# Mutating an antibody Fv against a ribonuclease inhibitor-like protein

The target is a ribonuclease inhibitor-like protein from Megalobrama amblycephala, or possibly one domain of it.

Target sequence: MSFNDLQDSGVKLLSDGLKSPNCQLEKLRLCGCKVTDIGCGYLASALRSNPSHLRELDLRGNNLGESGVKMLSDLLNDPNCTLNKFMYVEQ

Starting Fv, with the heavy chain (HC) and light chain (LC) each numbered sequentially: VH: QVQLRESGPGLVKPSQTLSLTCTVSGDSITRNSTQWNWIRQRPGRGLEWIGYIDRHGDTDYNPSLRSRIAISLETAKNQLSLRLSSVSAADTAIYYCARETLGLEIYYSYWAFDFWGQGTLVTVSS VL: DIQMTQSPSSLSASVGDRVTITCRASHNITILLNWYQQKPGKAPKLLIYAASHLQSGVPSRFSGSGSRTDFTLTISSLQPEDFAAYYCQQYWDYPYTFGQGTRLEIK

Predicted structure:
């Protein structure tokens, strides 16, 4: 599943959907979507609320910042979280 | 400390299935943020990525080989396997397994093959 | 598929020489490029990841640079153990692809 030009506010709306226990999305691509540490916060909260499905998160082409990276990379060490592949490179 | 070792028949007849096993020691094949890969080196062709499997059993294969490949895990033995069906002389190669791990930097993530097996030669010949 | 083209295909050099090997990607891969060394009869060994970062245990005479489509591997003063084949590899997108290799031989 891929999106373009969402920005942090769009990521918030997407994250509300990701929290749903009916959401079984395994791969999410948000490349070049102007996601910042604010959007990373929304995604991290969603994945902690629904940790058992997402396996790949692609955020290449965004400027996440050190805080954003930390919030999402902490999920890689959570034994209840299925996230295995996390990609980013700043623009 | 981490070691990977390929094993399997060195000679396979055309049209048969090539089957290889990679045994991992000093690490777990269910390790987080890790993909386990097969890579081959055909004479005169350099290195060719075959595919990977991760701890969830998710795979991705080189499109050039996808219809003939199956990669699987044997968690109890800490092993991964490769099956390549309908082989021909073009499949003669050294086959490597390799660990691919995620590294995190402030501004980028990276993935690299940080440990490789010694490789095993498979010859396809009548 | 992303094609990776290395230059030169082979190179003869003497101990102490400075050597540069280039790798060009058919697509913008940002910095998502690795370099491997392969000695005869051995498996490849990771030298450099993310275009420019030295893997642990690799001598500082090795360096990498570049971004987007054009990348270089430099060996500042060749040692006898550096005569090997060298491969670049992109990991921007699947399938992962390697350059065709550069054989570095003793002169």
């Amino acid at each position: 599943m891929s999106f373009n030009d969402l920005q942090d506010s769009g990521v918030k709306l997407l994250s509300d959907g990701l929290k749903s226990p009916n959401c079984q999305l395994e791969k999410l691509r948000l490349c070049g979507c102007k996601v910042t540490d604010i959007g990373c916060g929304y995604l991290a909260s969603a994945l902690r609320s629904n940790p058992s499905h997402l396996r790949e998160l692609d955020l290449r082409g965004n400027n996440l910042g050190e805080s954003g990276v930390k919030m999402l990379s902490d999920l890689l060490n959570d034994p209840n979280c299925t996230l295995n592949k996390f990609m980013y490179v700043e623009q | 400390q981490v070691q990977l070792r390929e094993s399997g028949p060195g000679l396979v007849k055309p049209s048969q299935t090539l089957s290889l096993t990679c045994t991992v020691s000093g690490d777990s094949i269910t390790r987080n943020s890790t993909q386990w890969n097969w890579i081959r080196q055909r004479p005169g062709r350099g290195l060719e990525w075959i595919g990977y499997i991760d701890r969830h059993g998710d795979t991705d294969y080189n499109p050039s080989l996808r219809s003939r490949i199956a990669i699987s895990l044997e968690t109890a033995k800490n092993q991964l396997s490769l099956r390549l069906s309908s082989v021909s002389a073009a499949d003669t190669a050294i086959y490597y397994c390799a660990r691919e791990t995620l590294g995190l930097e402030i501004y980028y993530s990276y993935w690299a093959f940080d440990f490789w097996g010694q490789g095993t030669l498979v010859t396809v010949s009548s | 598929d992303i094609q990776m083209t290395q230059s030169p295909s082979s190179l003869s050099a003497s101990v102490g020489d400075r050597v540069t090997i280039t790798c060009r990607a058919s697509h913008n891969i940002t910095i998502l490029l690795n370099w491997y060394q392969q000695k005869p009869g051995k498996a490849p060994k990771l030298l450099i990841y993310a275009a420019s970062h030295l893997q642990s245990g690799v001598p500082s005479r090795f360096s990498g640079s570049g971004s987007r489509t054009d990348f270089t591997l430099t060996i500042s003063s060749l040692q006898p153990e550096d005569f090997a084949a060298y491969y670049c590899q992109q990991y921007w997108d699947y399938p992962y692809t390697f350059g065709q290799g550069t054989r570095l031989e003793i002169k």

Nothing here has been measured: every structure and every effect on binding is a model's prediction.

## 1. HC A112T

Predicted binding improves after HC A112T. Neither alanine nor threonine at this CDR-H3 position holds a steady contact with the target, so the contacts don't explain the gain, though an effect on loop shape is possible. This mutant becomes the template, the best design so far and the base for further mutation.

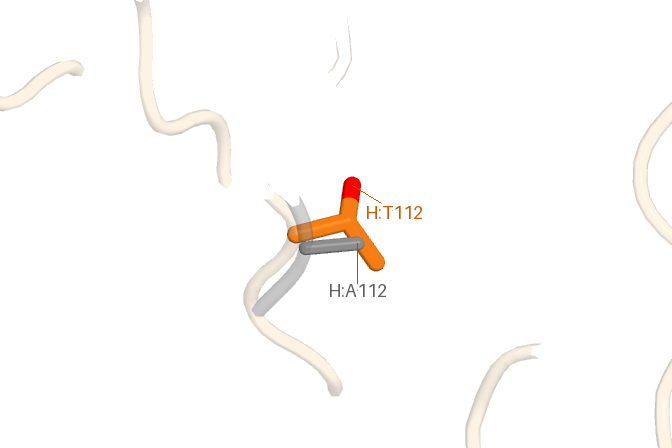
HC A112T, with the old side chain gray and the new one orange; target residues, blue in close-ups, are too distant to appear here. Dashes in these pictures mark polar contacts in a single prediction; only those that persist from model to model count as bonds in the text.

## 2. HC Q35F

The predicted consequence of HC Q35F is much weaker binding. The CDR-H1 glutamine only grazes target K85, whereas phenylalanine packs against both N84 and K85. HC D54 gains a hydrogen bond to target N84, and LC D93 a salt bridge to target R29. However, hydrogen bonds from HC S33, R55 and H56 to the target's T82–N84 stretch disappear, suggesting that the ring crowds a polar network. The template keeps glutamine.

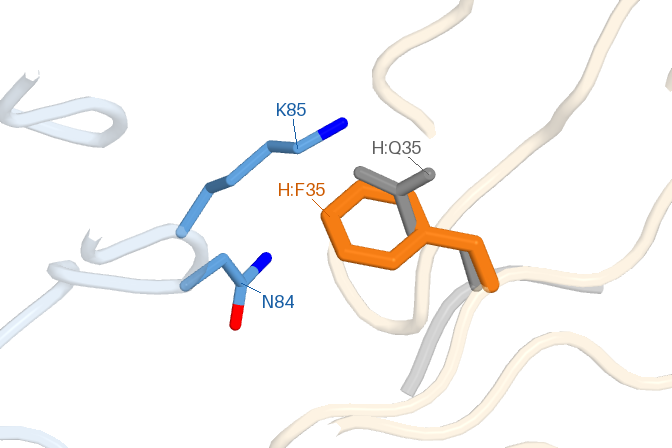
HC Q35F beside target N84 and K85.

## 3. LC D93I

Engineered into the template, LC D93I is predicted to loosen binding sharply. Neither residue makes a lasting target contact from this spot in CDR-L3, so there is no direct explanation. Perhaps a branched hydrophobic side chain suits the loop less well than a polar one. The mutation is dropped.

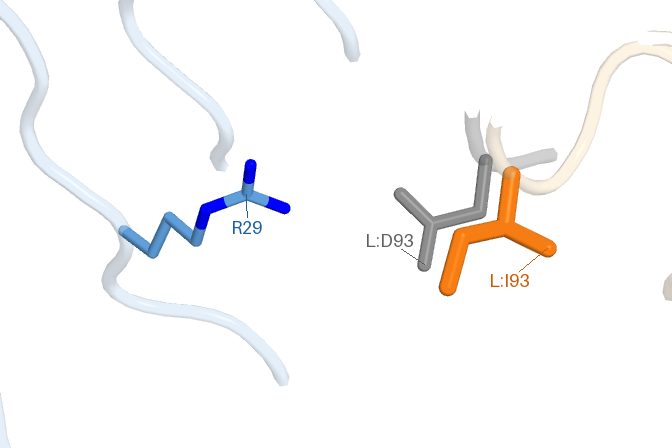
LC D93I with target R29.

## 4. HC Y107M

Modelled binding is reduced after HC Y107M. In CDR-H3, both residues pack against target E90 and share a backbone-to-backbone hydrogen bond with it. With the contacts unchanged, the cause of the loss is unclear. Methionine is not adopted.

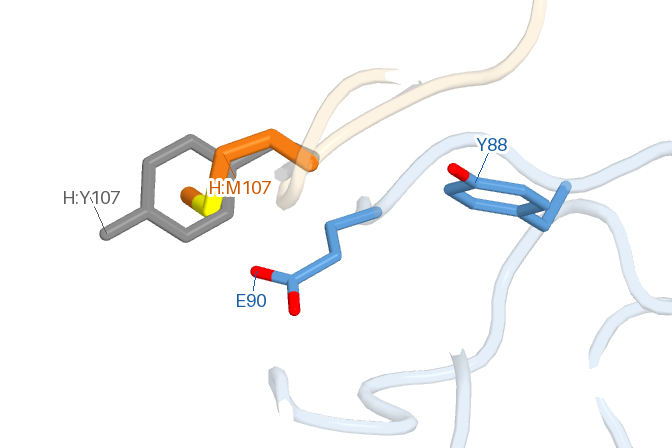
HC Y107M near target Y88 and E90.

## 5. HC R55L

The expected result of HC R55L is weakened binding. The CDR-H2 arginine hydrogen-bonds to target N84 and to the backbone of target L83. Leucine rests against N84 but has no side-chain donor, and the packing probably fails to repay the lost bonds. Arginine stays.

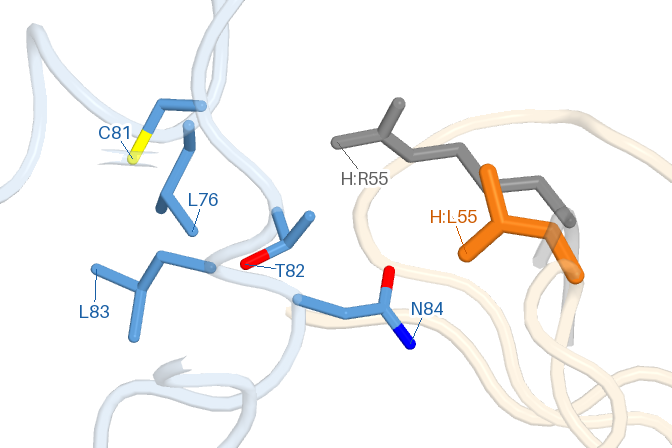
HC R55L among target L76, C81, T82, L83 and N84.

## 6. LC Y91F

Introduced into the template, LC Y91F loosens predicted binding. Either ring in CDR-L3 only brushes target R60. The mutant even adds contacts elsewhere, pairing HC Y52 with target E56, HC E100 with target K85 and HC W111 with target M87, so the interface doesn't account for the loss. The hydroxyl may matter within the antibody, and tyrosine is retained.

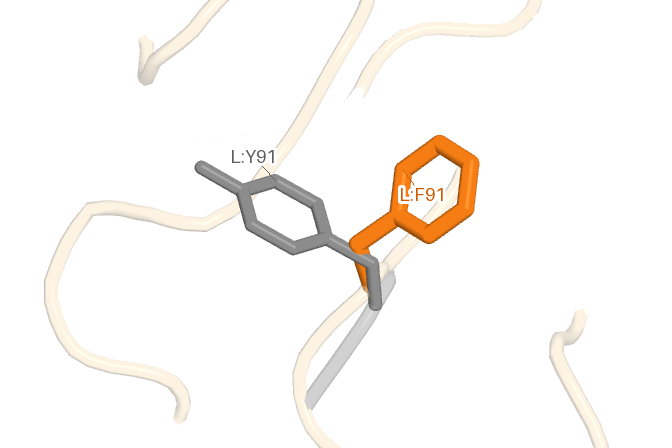
LC Y91F, with no target residue near enough to draw.

## 7. HC L104D

Computed binding falls steeply after HC L104D. The CDR-H3 leucine lies against target Y88, while the aspartate mutant cannot be placed reliably on the target. A likely reason is that a short, charged side chain gives up hydrophobic packing and is costly to strip of water. The template is unchanged.

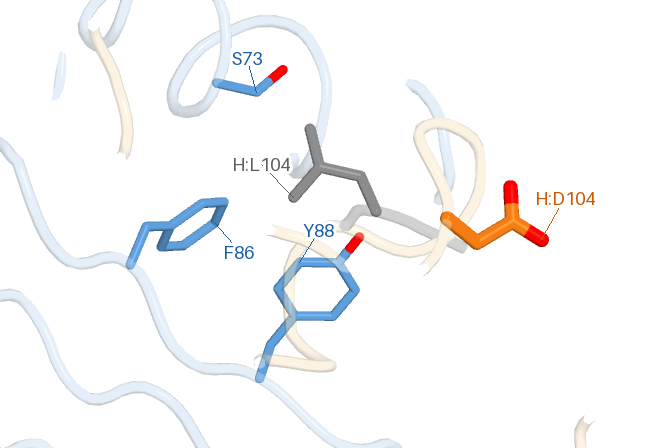
HC L104D laid onto the template's pose, with target S73, F86 and Y88.

## 8. LC D93N

The modelled consequence of LC D93N is roughly preserved binding. Aspartate has no steady partner, asparagine just reaches target R60, and HC Q35 picks up a hydrogen bond to target K85. Set beside the isoleucine mutant, this suggests that polarity or shape matters more here than negative charge. With no clear gain, the template keeps aspartate.

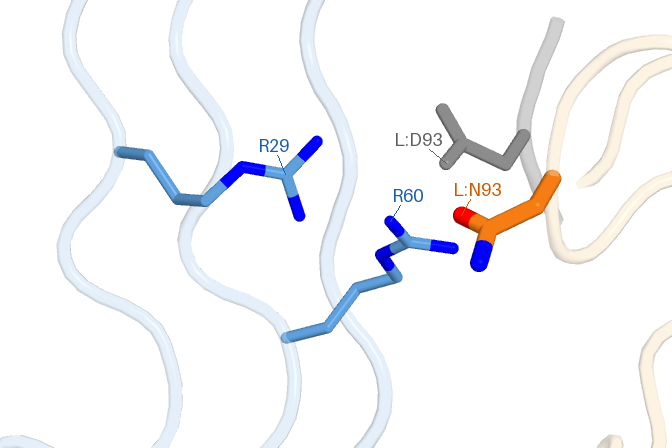
LC D93N with target R29 and R60.

## 9. HC L104I

Built into the template, HC L104I is predicted to tighten binding. Where leucine meets target Y88, isoleucine packs against helix residue S73 and strand residue F86. Its neighbours gain packing too: HC L102 on target L76, HC I106 on target E66 and HC S109 on target F86.

The price is the loss of hydrogen bonds from HC N32, R55 and E105 to target L76, L83 and Y88, respectively. Moving the side chain's branch closer to the backbone seems to reseat the loop against the helix while keeping the position hydrophobic. This mutant is the new template.

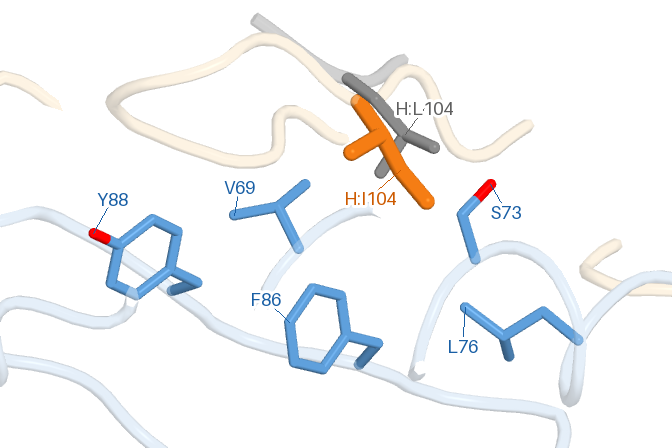
HC L104I with target V69, S73, L76, F86 and Y88.

## 10. LC L32P

Predicted binding is greatly reduced after LC L32P. Both residues pack against target V89, and HC N32 regains its bond to the backbone of target L76, so the contacts offer no cause. Proline restricts the backbone and lacks an amide hydrogen, which may strain CDR-L1. Leucine stays.

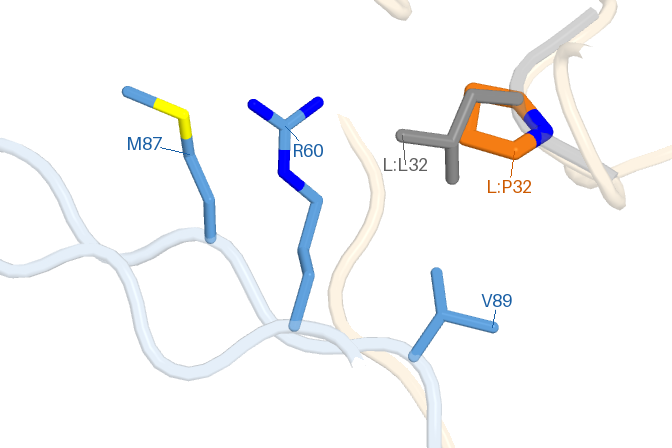
LC L32P near target R60, M87 and V89.

## 11. HC Q35F + HC Y107S

The computed consequence of HC Q35F + HC Y107S is much weaker binding. Serine keeps the packing and backbone bond with target E90 and adds another hydrogen bond to it, while HC N32 recovers its bond to target L76. Phenylalanine again presses on target N84 and K85, and this time HC T34 loses its backbone bond to N84. The resemblance to mutant 2 makes Q35F the likelier culprit, although serine's own effect isn't isolated. The pair is discarded.

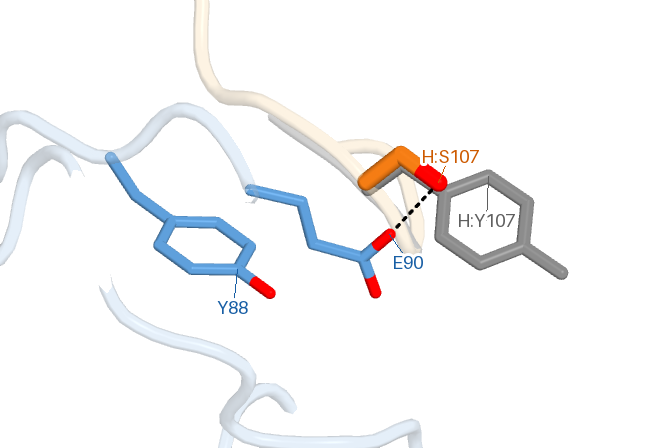
HC Y107S beside target Y88 and E90.

## 12. HC S109G

Placed in the template, HC S109G is expected to loosen binding severely. This CDR-H3 serine hydrogen-bonds to the backbone of target F86 and Y88, packs against F86, and pairs its own backbone with that of Y88. The glycine mutant yields no trustworthy bound arrangement. Losing the hydroxyl while making the loop more flexible plausibly removes an anchor, and serine is kept.

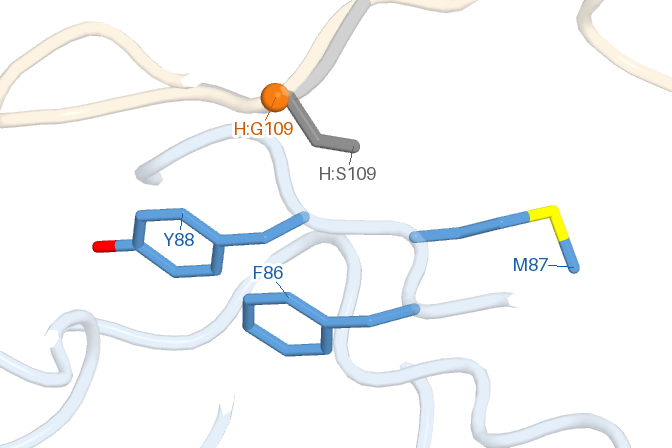
HC S109G with target F86, M87 and Y88.

## 13. HC Y107S + HC W111Y

Modelled binding improves after HC Y107S + HC W111Y. Serine preserves the packing and backbone bond with target E90. Tyrosine, like tryptophan, lies against target K85 and hydrogen-bonds to the backbone of target F86.

The visible gains are elsewhere, as HC N32 and HC R55 recover their bonds to the backbone of target L76 and L83, respectively. Smaller side chains in CDR-H3 may let the other loops settle, but neither mutation can be credited alone. Both enter the template.

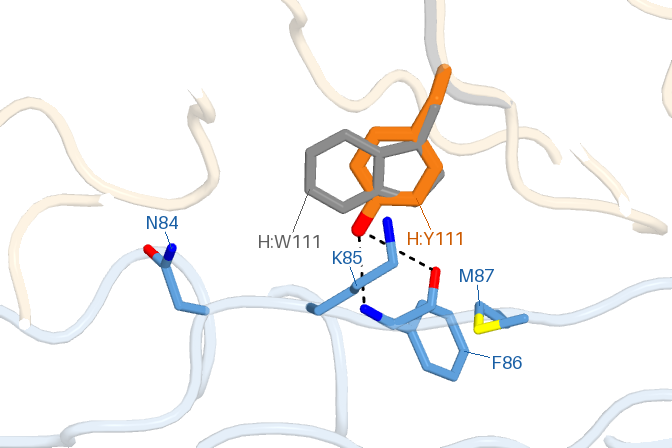
HC W111Y with target N84, K85, F86 and M87.

## 14. HC S109D + LC L32F

The predicted result of HC S109D + LC L32F is greatly weakened binding. Aspartate keeps the bonds to target Y88 but loses hold of F86, packing against M87 and Y88 instead. Phenylalanine retains target V89 and also reaches R60.

New polar contacts form with target E56, K27 and R29, while HC S33 loses its bond to target N84, HC R55 its packing there, and HC H56 its packing on target R55. A carboxylate cannot donate to a backbone carbonyl as serine can, but the larger LC ring could also be responsible. Neither is kept.

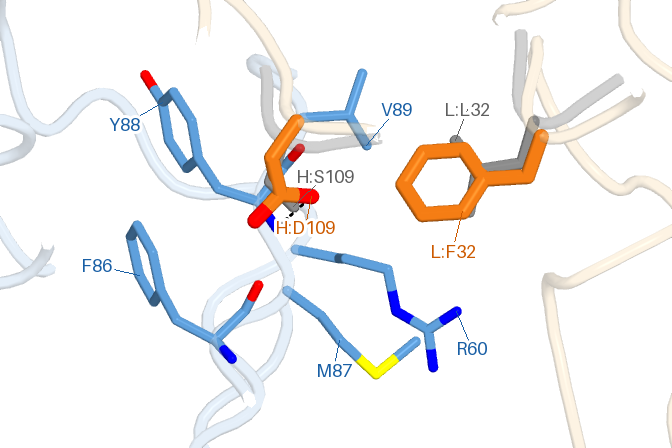
HC S109D + LC L32F with target R60, F86, M87, Y88 and V89.

## 15. HC S33R + HC H56N

Engineered into the template, HC S33R + HC H56N leaves predicted binding about the same. Arginine retains the backbone bond to target N84 and adds hydrogen bonds to target S73 and N77; HC N32 also bonds to the N77 backbone. Asparagine keeps histidine's contacts with target T82 but not with target R55, and HC R55 stops packing against target N84. Gains and losses may cancel, and the template stands.

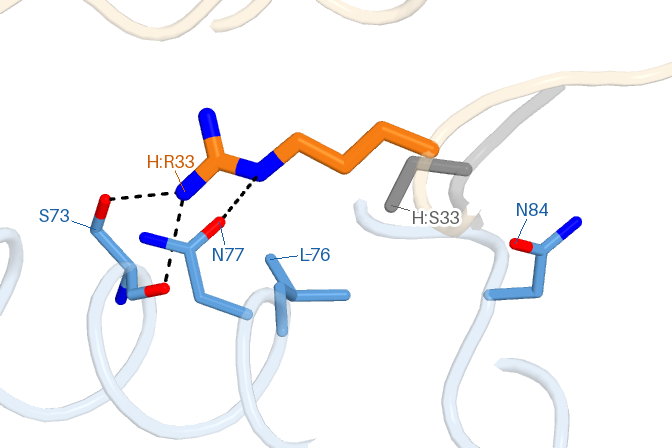
HC S33R with target S73, L76, N77 and N84.

## 16. HC Y111L

Computed binding is reduced after HC Y111L. Leucine still packs against target K85 but cannot make the hydrogen bond to the F86 backbone that tyrosine and tryptophan both provide. HC Y52 gains a bond to target E56, and HC R55 loses its packing on target N84. The missing donor, the missing ring or both probably explain the drop, and tyrosine stays.

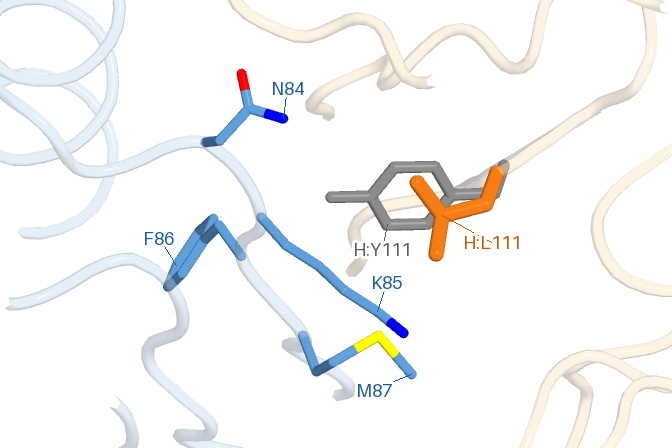
HC Y111L with target N84, K85, F86 and M87.

## What this target wants from a binder

The best design overall is mutant 13, which carries HC L104I + Y107S + W111Y + A112T. It is predicted to bind far better than the starting Fv, with a confidently modelled interface.

Final sequence: VH: QVQLRESGPGLVKPSQTLSLTCTVSGDSITRNSTQWNWIRQRPGRGLEWIGYIDRHGDTDYNPSLRSRIAISLETAKNQLSLRLSSVSAADTAIYYCARETLGIEISYSYYTFDFWGQGTLVTVSS VL: DIQMTQSPSSLSASVGDRVTITCRASHNITILLNWYQQKPGKAPKLLIYAASHLQSGVPSRFSGSGSRTDFTLTISSLQPEDFAAYYCQQYWDYPYTFGQGTRLEIK

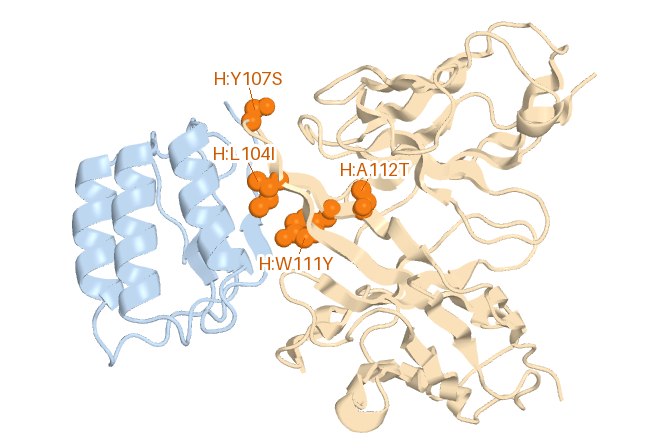
The whole final complex, with the target pale blue, the binder pale orange and side chains that differ from the start as orange spheres.

The predictions favor a binder that follows the target from T82 to E90, largely through hydrogen bonds involving backbone atoms. In CDR-H3, that means serine's small hydroxyl at HC 109 and an aromatic donor at HC 111, lying against target K85. HC 104 does best as isoleucine, a hydrophobe packed against target S73 and F86. HC 107 holds target E90 with every side chain tried, though methionine fares worse than tyrosine and serine appears in an improvement only alongside HC W111Y.

Around target T82–N84, the predictions favor an intact polar network: the backbone of HC 33 and 34, arginine at HC 55, and glutamine rather than phenylalanine at HC 35. They also prefer leucine at LC 32 against target V89 and, for reasons the contacts don't reveal, threonine at HC 112, tyrosine at LC 91 and a small polar residue at LC 93.

The changes to avoid are aspartate at HC 104, glycine at HC 109, proline at LC 32, isoleucine at LC 93, and leucine in place of the donors at HC 55 or 111. Extra contacts alone are a poor guide, since several mutants gain them and still lose predicted affinity.